Mutations in a minibinder designed against TsaE

The target was the bacterial tRNA threonylcarbamoyladenosine biosynthesis protein TsaE.

Target sequence: MKKAVCQSASDGVTKAFARKLVTSLTNGGLLLLEGELGAGKTTFVQGIAEALGVTQRVTSPTFTLLNVYETHHHFIRQLVHIDLYRLHSATETTELDIPLWLSRPDALVVVEWPERAPELWKNALGTIRFQLGEISSHRVLEVEGQMAAVFGATE

Starting minibinder sequence: MKEVSLELWPNLDDPDEWIVFVTVVDDDGNAYTDAFPLSDEEIEKLKELLKKNGYKIVKFEKV

Computed backbone of the complex, before any changes:
Amino acid sequence: MKKAVCQSASDGVTKAFARKLVTSLTNGGLLLLEGELGAGKTTFVQGIAEALGVTQRVTSPTFTLLNVYETHHHFIRQLVHIDLYRLHSATETTELDIPLWLSRPDALVVVEWPERAPELWKNALGTIRFQLGEISSHRVLEVEGQMAAVFGATE
Amino acid sequence: MKEVSLELWPNLDDPDEWIVFVTVVDDDGNAYTDAFPLSDEEIEKLKELLKKNGYKIVKFEKV
Repeated sequence: MKKAVCQSASDGVTKAFARKLVTSLTNGGLLLLEGELGAGKTTFVQGIAEALGVTQRVTSPTFTLLNVYETHHHFIRQLVHIDLYRLHSATETTELDIPLWLSRPDALVVVEWPERAPELWKNALGTIRFQLGEISSHRVLEVEGQMAAVFGATE
Repeated sequence: MKEVSLELWPNLDDPDEWIVFVTVVDDDGNAYTDAFPLSDEEIEKLKELLKKNGYKIVKFEKV
């Protein structure tokens, strides 16, 4: 039930929050990113990728559903970026080998629009809900799950 | 009494600044964080402003 509410005034600050999250990790795992189009989810993933030393250009896999990036990180060796915005049927997810990726301790799996297939996601490190702020460049990140403690939430 | 934590992370976009995370935790354990790109001079002004407004800085950390 504890949460952390983070305010971000810019893409750079959003990426700084992502870097702080990555620095706290001791293994891979599952992160769920919820929020409307343009609310900062992909910027956050770009911040994760930067913190992991991904050298490829990171873009949302809206049409391919899943992209895998090699990292230059000590123990998180792969970043798996999933975007379910255009999911048409559950059978599309069985072709992506998602359970295989979730089973790997050296993979960080980050899912945009996880509510499109809610039955797939168990044991997430956290859910981050992205909201537009009152000022157009501002975003609000609401962090729940065990990752809320990274941003100061207490029991 | 109001307690606040400050945590400074290098600003990767501007090496002359820090990303300063300013966190307050409510009585229920929920955290509220604002983050700002600030210079060393601006950070000193922020610390003085927080103290002037009744905040006790309980954590000040450079990462």

All structures and outcomes described here were predicted by a model, and none was measured in an experiment.

The mutation p.Ala35Val, in the third strand of the binder, decreased predicted affinity relative to the starting design. Valine added bulk and branching to a small side chain, but neither design could be placed reliably on the target, so no contact could account for the difference. The starting design remained the running best.

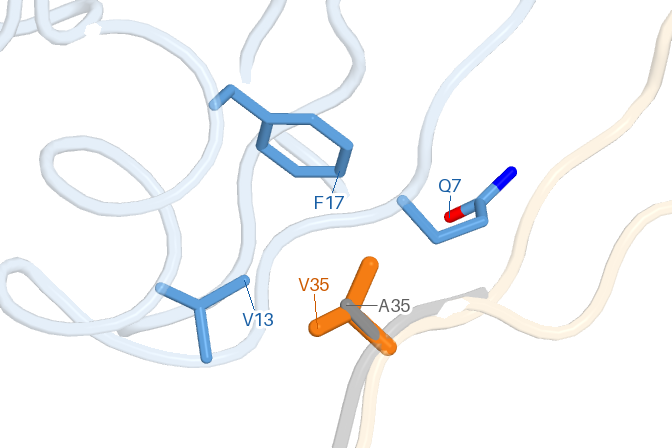
Binder mutation p.Ala35Val with target Gln7, Val13 and Phe17; in the close-ups, the old side chain is gray, the new one orange and the target's residues blue. The close-ups each come from a single predicted structure, whose polar contacts are dashed; the discussion ignores those that don't recur across predictions.

The mutant p.Asp28Trp scored below the starting design. It exchanged a small acidic residue in a binder loop for a large aromatic one. The binding mode was uncertain with either residue, leaving the decrease unexplained, and Asp28 was kept.

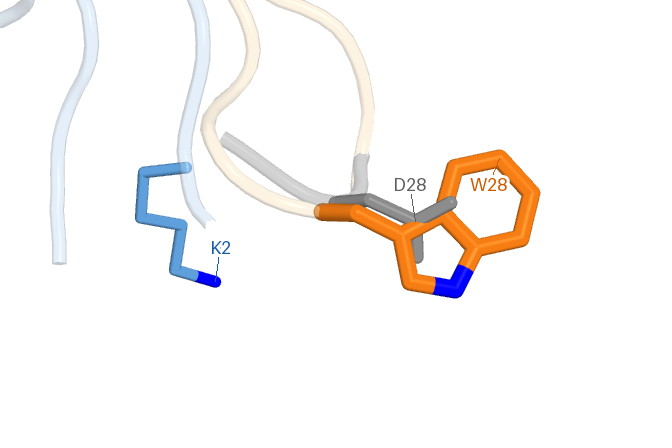
Binder mutation p.Asp28Trp with target Lys2.

With p.Thr33Val, in the third strand, predicted affinity increased, and the model now gave a well-defined complex. Binder Val33 formed backbone hydrogen bonds with Val5 and Gln7 of a target strand, while its side chain packed against target Cys6, Phe17 and Phe151. Valine has nearly the shape of threonine, with a methyl group in place of the hydroxyl. The gain probably arose because this nonpolar patch accepted a methyl more readily than a hydroxyl, which is costly to bury without a partner. This mutant became the running best.

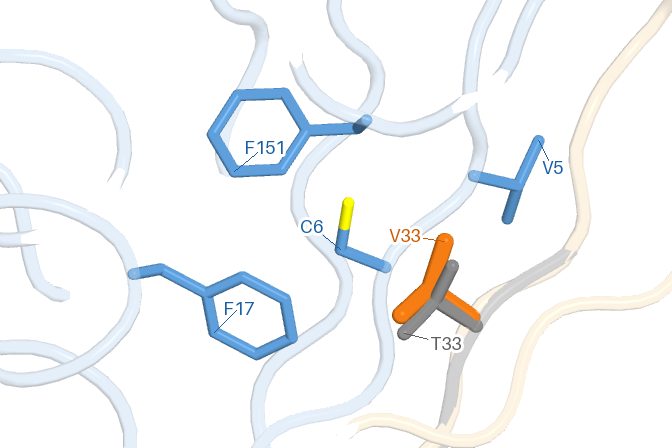
Binder mutation p.Thr33Val with target Val5, Cys6, Phe17 and Phe151.

The mutant p.Gly29Tyr, at the start of the third strand, was inferior to the running best by the score. Binder Gly29 had formed a backbone hydrogen bond with target Thr154. Tyrosine preserved it and added packing against the same residue, but the neighboring binder Asp28 lost the hydrogen bond from its backbone to target Lys2. A side chain here may have disturbed the local backbone, and the mutation was discarded.

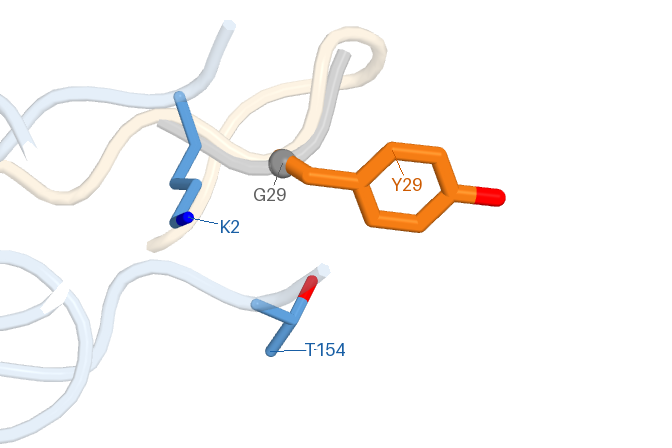
Binder mutation p.Gly29Tyr with target Lys2 and Thr154.

Predicted affinity decreased sharply with p.Ala31Glu. Binder Ala31, in the third strand, had paired through its backbone with target Lys3 and Val5, and its methyl group had rested against target Ala4, Gly152 and Ala153. With glutamate, the complex could no longer be modelled reliably. A long, charged side chain was probably unable to fit among these small residues without prying the strands apart, and alanine stayed.

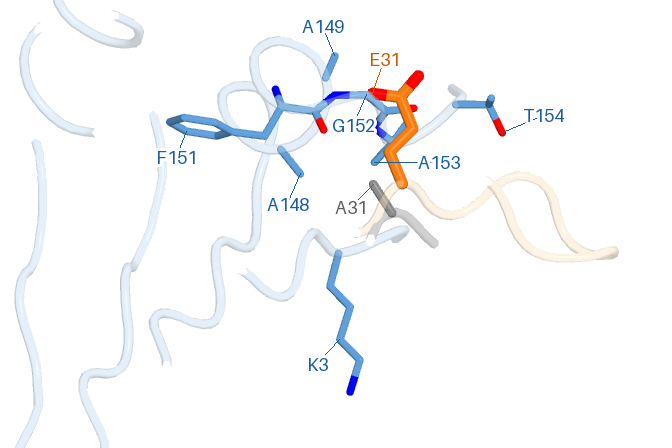
Binder mutation p.Ala31Glu, laid onto the earlier design's pose, with target residues including Lys3, Phe151, Gly152 and Ala153.

The mutant p.Gly29Ala scored below the running best and was set aside. Like tyrosine, alanine maintained the backbone hydrogen bond with target Thr154 and packed against that residue, this time with no loss of contacts elsewhere. The contacts therefore did not explain the result. That even a methyl group was unfavorable suggested a need for the backbone angles that glycine adopts more easily than other residues.

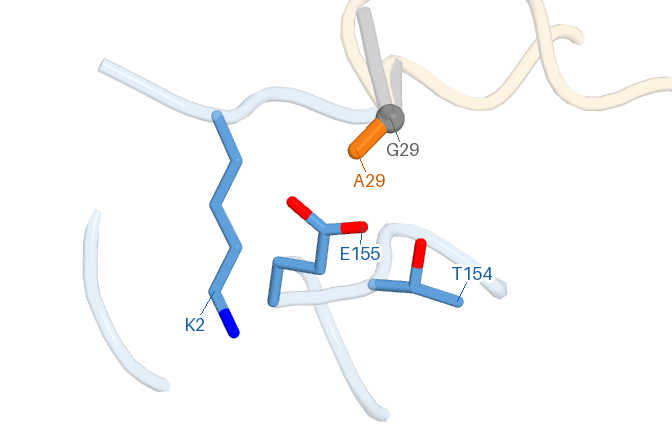
Binder mutation p.Gly29Ala with target Lys2, Thr154 and Glu155.

Introducing p.Val33Ser decreased predicted affinity. Where binder Val33 had packed against target Cys6, Phe17 and Phe151, serine offered a smaller, polar side chain, and the binder's placement became uncertain again. Both hydroxyl-bearing residues at this position had thus failed to give a defined complex, supporting the inference that the patch required a nonpolar partner. Valine was retained.

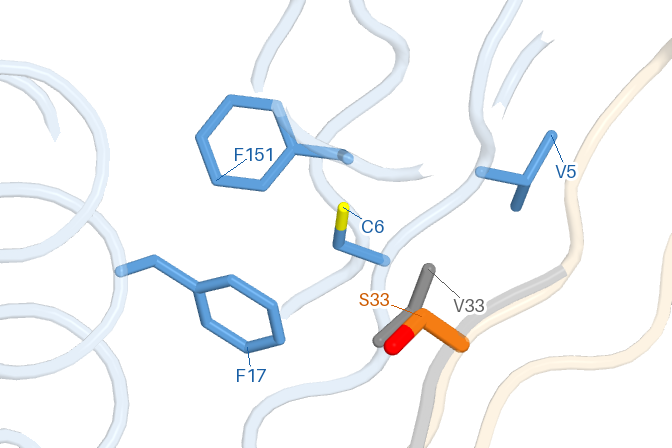
Binder mutation p.Val33Ser with target Val5, Cys6, Phe17 and Phe151.

The loop mutation p.Asp28Asn left predicted affinity essentially unchanged. The backbone of binder Asp28 had been hydrogen bonded to target Lys2, whereas asparagine only grazed target Thr154 and Glu155. Neither that bond nor the negative charge appeared essential when a side chain of similar size was present. The running best stayed as it was.

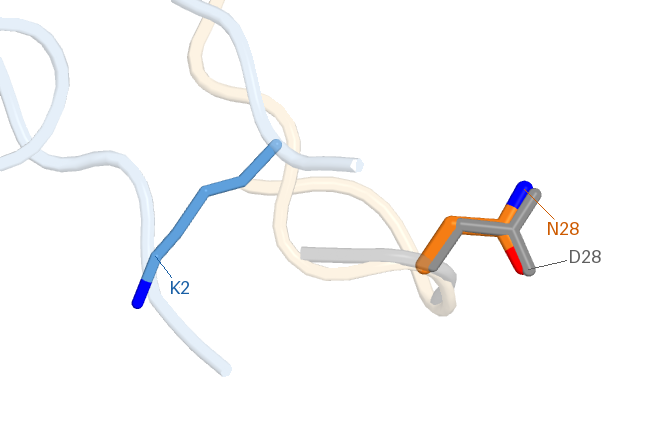
Binder mutation p.Asp28Asn with target Lys2.

By the score, p.Gly29Val was inferior to the running best. Binder Gly29 had bonded to the backbone of target Thr154, but the valine mutant had no dependable position on the target. Valine branches close to the backbone and restricts its angles, so the result agreed with a need for the conformational freedom of glycine, which was kept.

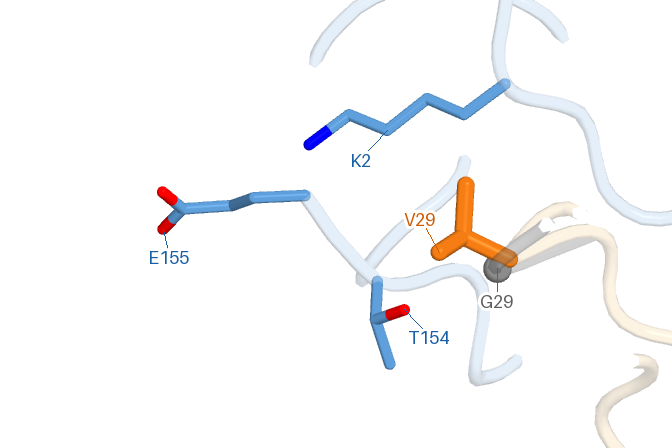
Binder mutation p.Gly29Val with target Lys2, Thr154 and Glu155.

The mutant p.Phe21Tyr, in the second strand, scored about level with the running best. Both aromatic rings packed against Ala16, Phe17 and Lys20 of a target helix, and the tyrosine hydroxyl added a hydrogen bond to the backbone of target Ala16. The shared ring was probably what mattered, since a new hydrogen bond may only repay the cost of removing a hydroxyl from water. The mutation was not carried forward.

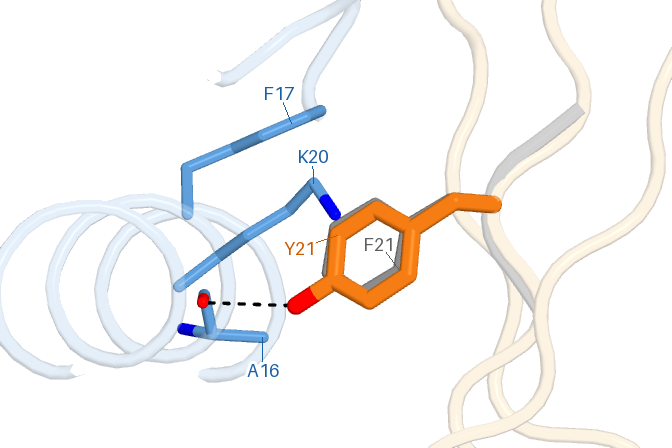
Binder mutation p.Phe21Tyr with target Ala16, Phe17 and Lys20.

The third-strand mutant p.Tyr32His was superior to the running best by the score. Binder Tyr32 had packed against target Val5, while the smaller, more polar histidine made only marginal contact with it. The contacts did not explain the gain, although they suggested that extensive packing on target Val5 was dispensable. His32 joined Val33 in the new running best.

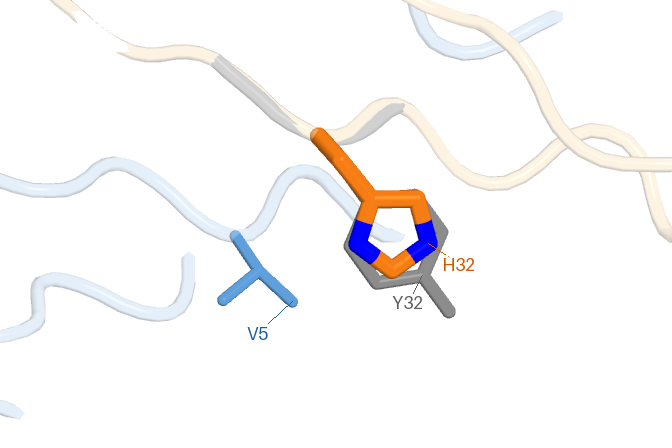
Binder mutation p.Tyr32His with target Val5.

Predicted affinity was little altered by p.Pro37Met, at the far end of the third strand. Binder Pro37 had only brushed target Val13, and the longer, flexible methionine packed against both Gly12 and Val13 of the target. This extra nonpolar contact brought no evident benefit, perhaps because it lay at the margin of the interface. Proline remained in place.

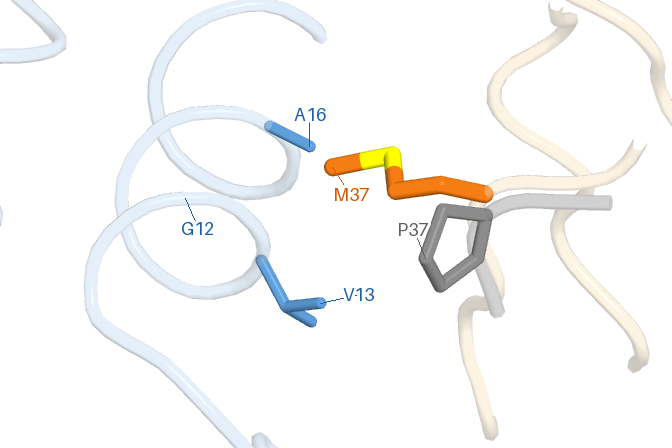
Binder mutation p.Pro37Met with target Gly12, Val13 and Ala16.

The charge reversal p.Lys45Glu, in the binder's helix, scored below the running best and was dropped. Neither lysine nor glutamate made a persistent contact with the target. The cause may have lain in the balance of charges along the helix, but the interface offered no explanation.

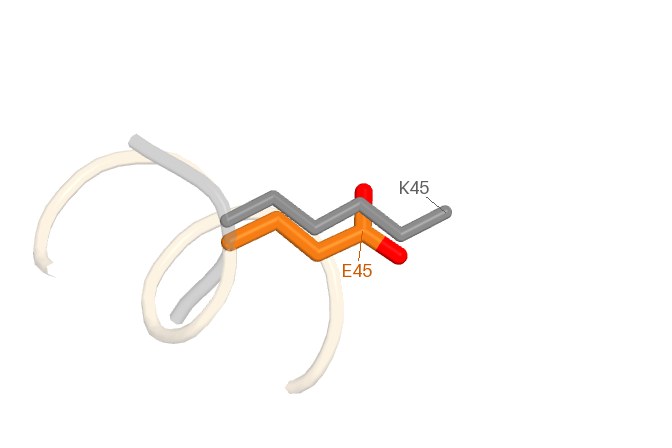
Binder mutation p.Lys45Glu, with no target residue close enough to be drawn.

With p.Asn30Tyr, in the third strand, predicted affinity decreased. The side chain of binder Asn30 had formed a hydrogen bond to the backbone of target Lys3 and had also packed against that residue. Tyrosine kept only the packing, and the backbone of binder Asp28 lost its bond to target Lys2. As that second bond had seemed dispensable in p.Asp28Asn, loss of the asparagine's own hydrogen bond was the likelier cause. Asn30 was kept.

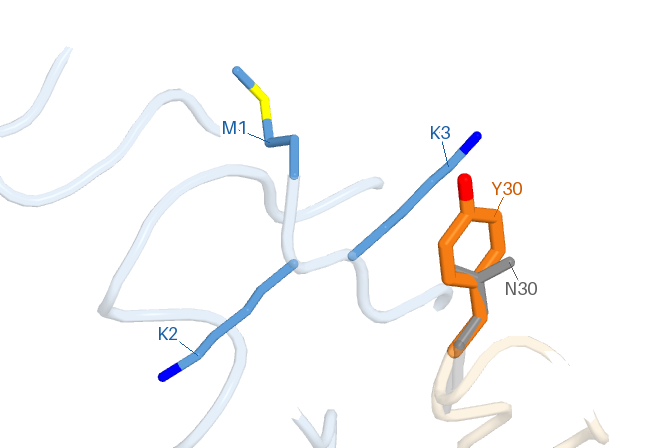
Binder mutation p.Asn30Tyr with target Met1, Lys2 and Lys3.

The mutant p.Ala31Asp scored far below the running best and was rejected. The close fit of binder Ala31 against target Ala4, Gly152 and Ala153 gave way to an uncertain binding mode, as it had with glutamate. Shortening the acidic side chain was thus no remedy. The site probably lacked both room and solvation for a carboxylate, although these mutants could not separate size from charge.

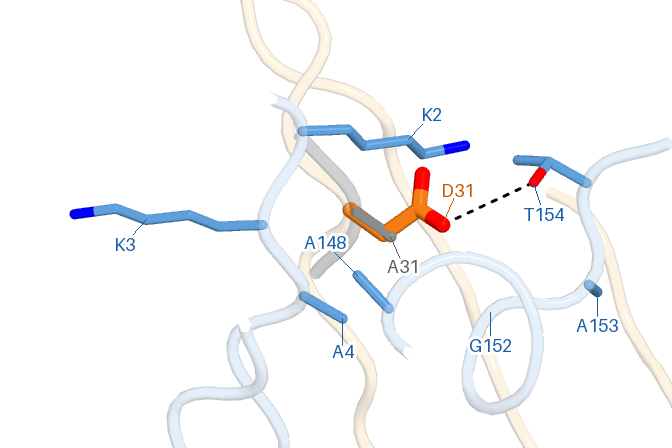
Binder mutation p.Ala31Asp with target residues including Lys3, Ala4, Gly152 and Ala153.

For p.Gly29Ser, the score was inferior to that of the running best. Serine preserved the backbone pairing with target Thr154 and added both packing and a side-chain hydrogen bond to it, while binder Asp28 again lost its bond to target Lys2. Small, large, branched and polar replacements had all been unfavorable, which pointed to backbone geometry as the common cause. Glycine stayed.

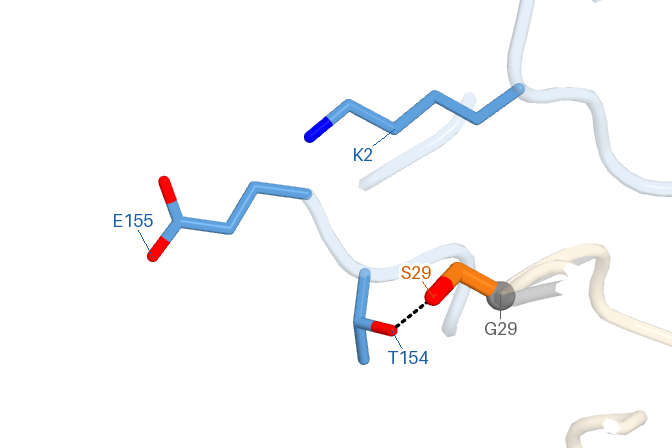
Binder mutation p.Gly29Ser with target Lys2, Thr154 and Glu155.

The mutation p.Leu49Glu, in the binder's helix, greatly increased predicted affinity. Neither residue had a lasting contact with the target, so the contacts did not explain the gain. Replacing a nonpolar side chain with a charged one may have suited the binder's own surface or fold. Negative charge alone was an unlikely reason, given the decrease with p.Lys45Glu in the same helix. This mutant became the running best.

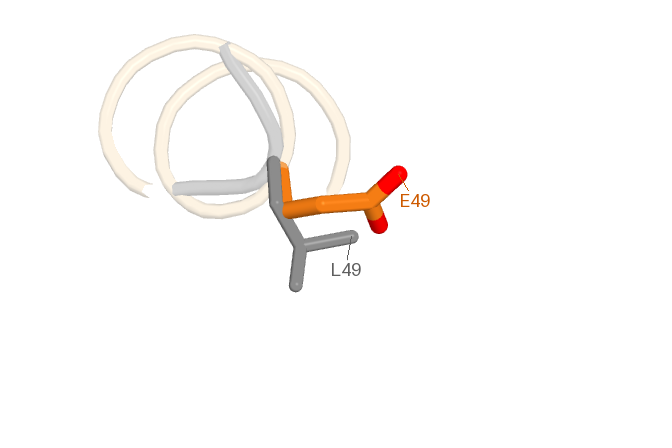
Binder mutation p.Leu49Glu, with no target residue close enough to be drawn.

The loop mutant p.Leu12Arg was far inferior to the running best by the score. Binder Leu12 had packed against Arg19 in a target helix. The new arginine also packed there, but brought its positive charge close to that of the target residue. Repulsion between the two probably caused the decrease, and leucine was retained.

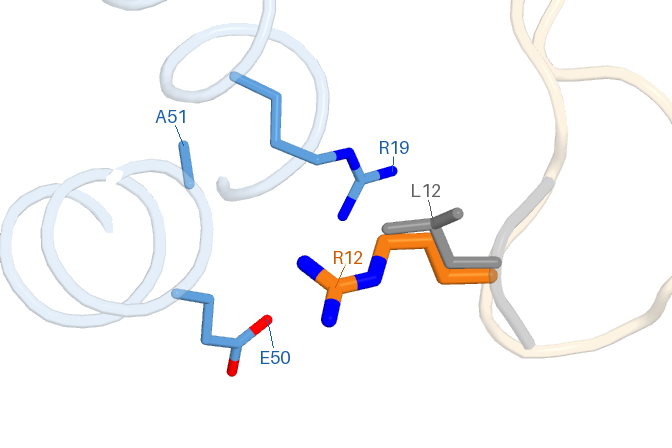
Binder mutation p.Leu12Arg with target Arg19, Glu50 and Ala51.

The best design overall carried p.Tyr32His, p.Thr33Val and p.Leu49Glu. It scored far above the starting design, and its interface was predicted with confidence.

Final minibinder sequence: MKEVSLELWPNLDDPDEWIVFVTVVDDDGNAHVDAFPLSDEEIEKLKEELKKNGYKIVKFEKV

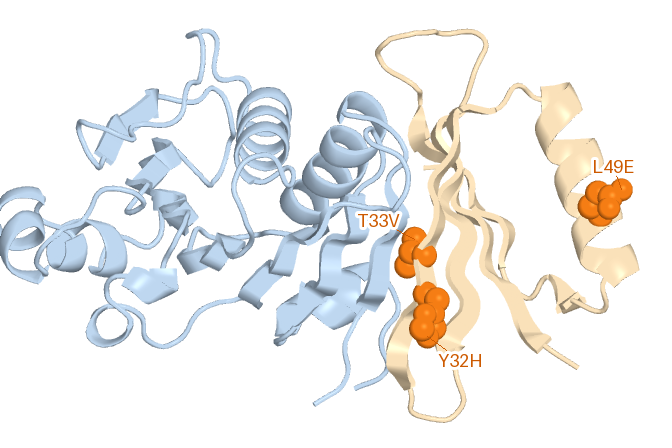
The final complex, with the target in pale blue, the binder in pale orange and the side chains that differ from the start as orange spheres.

Taken together, the predictions favored a binder strand that paired with the target backbone at Lys3, Val5, Gln7 and Thr154. Along that binder strand, they favored glycine at position 29, a short hydrogen-bonding asparagine at 30, a small alanine at 31 against target Ala4, Gly152 and Ala153, and a nonpolar valine at 33 against target Cys6, Phe17 and Phe151. Histidine was preferred to tyrosine at binder position 32. Binder Asp34 and Ala35 extended the contact to target Gln7 and Phe17, respectively.

Against the target helix, the predictions accepted phenylalanine or tyrosine at binder position 21 and preferred leucine to arginine at 12. The model also placed binder Glu7 in a salt bridge with target Lys20, binder Trp9 against target Arg19, Lys20 and Thr23, and binder Ile19 against target Ala16, with the backbone of binder Pro10 hydrogen bonded to target Arg19. These positions were not varied, so their importance remained untested. Away from the interface, glutamate at binder position 49 and lysine at 45 were favored for uncertain reasons.

The predictions disfavored every side chain tried at binder position 29, tyrosine at 30, an acid at 31, a hydroxyl at 33 and a positive charge beside target Arg19. Added contacts alone did not increase predicted affinity, and the favored side chains were generally those that suited the space and polarity of their site while leaving the strand pairing undisturbed.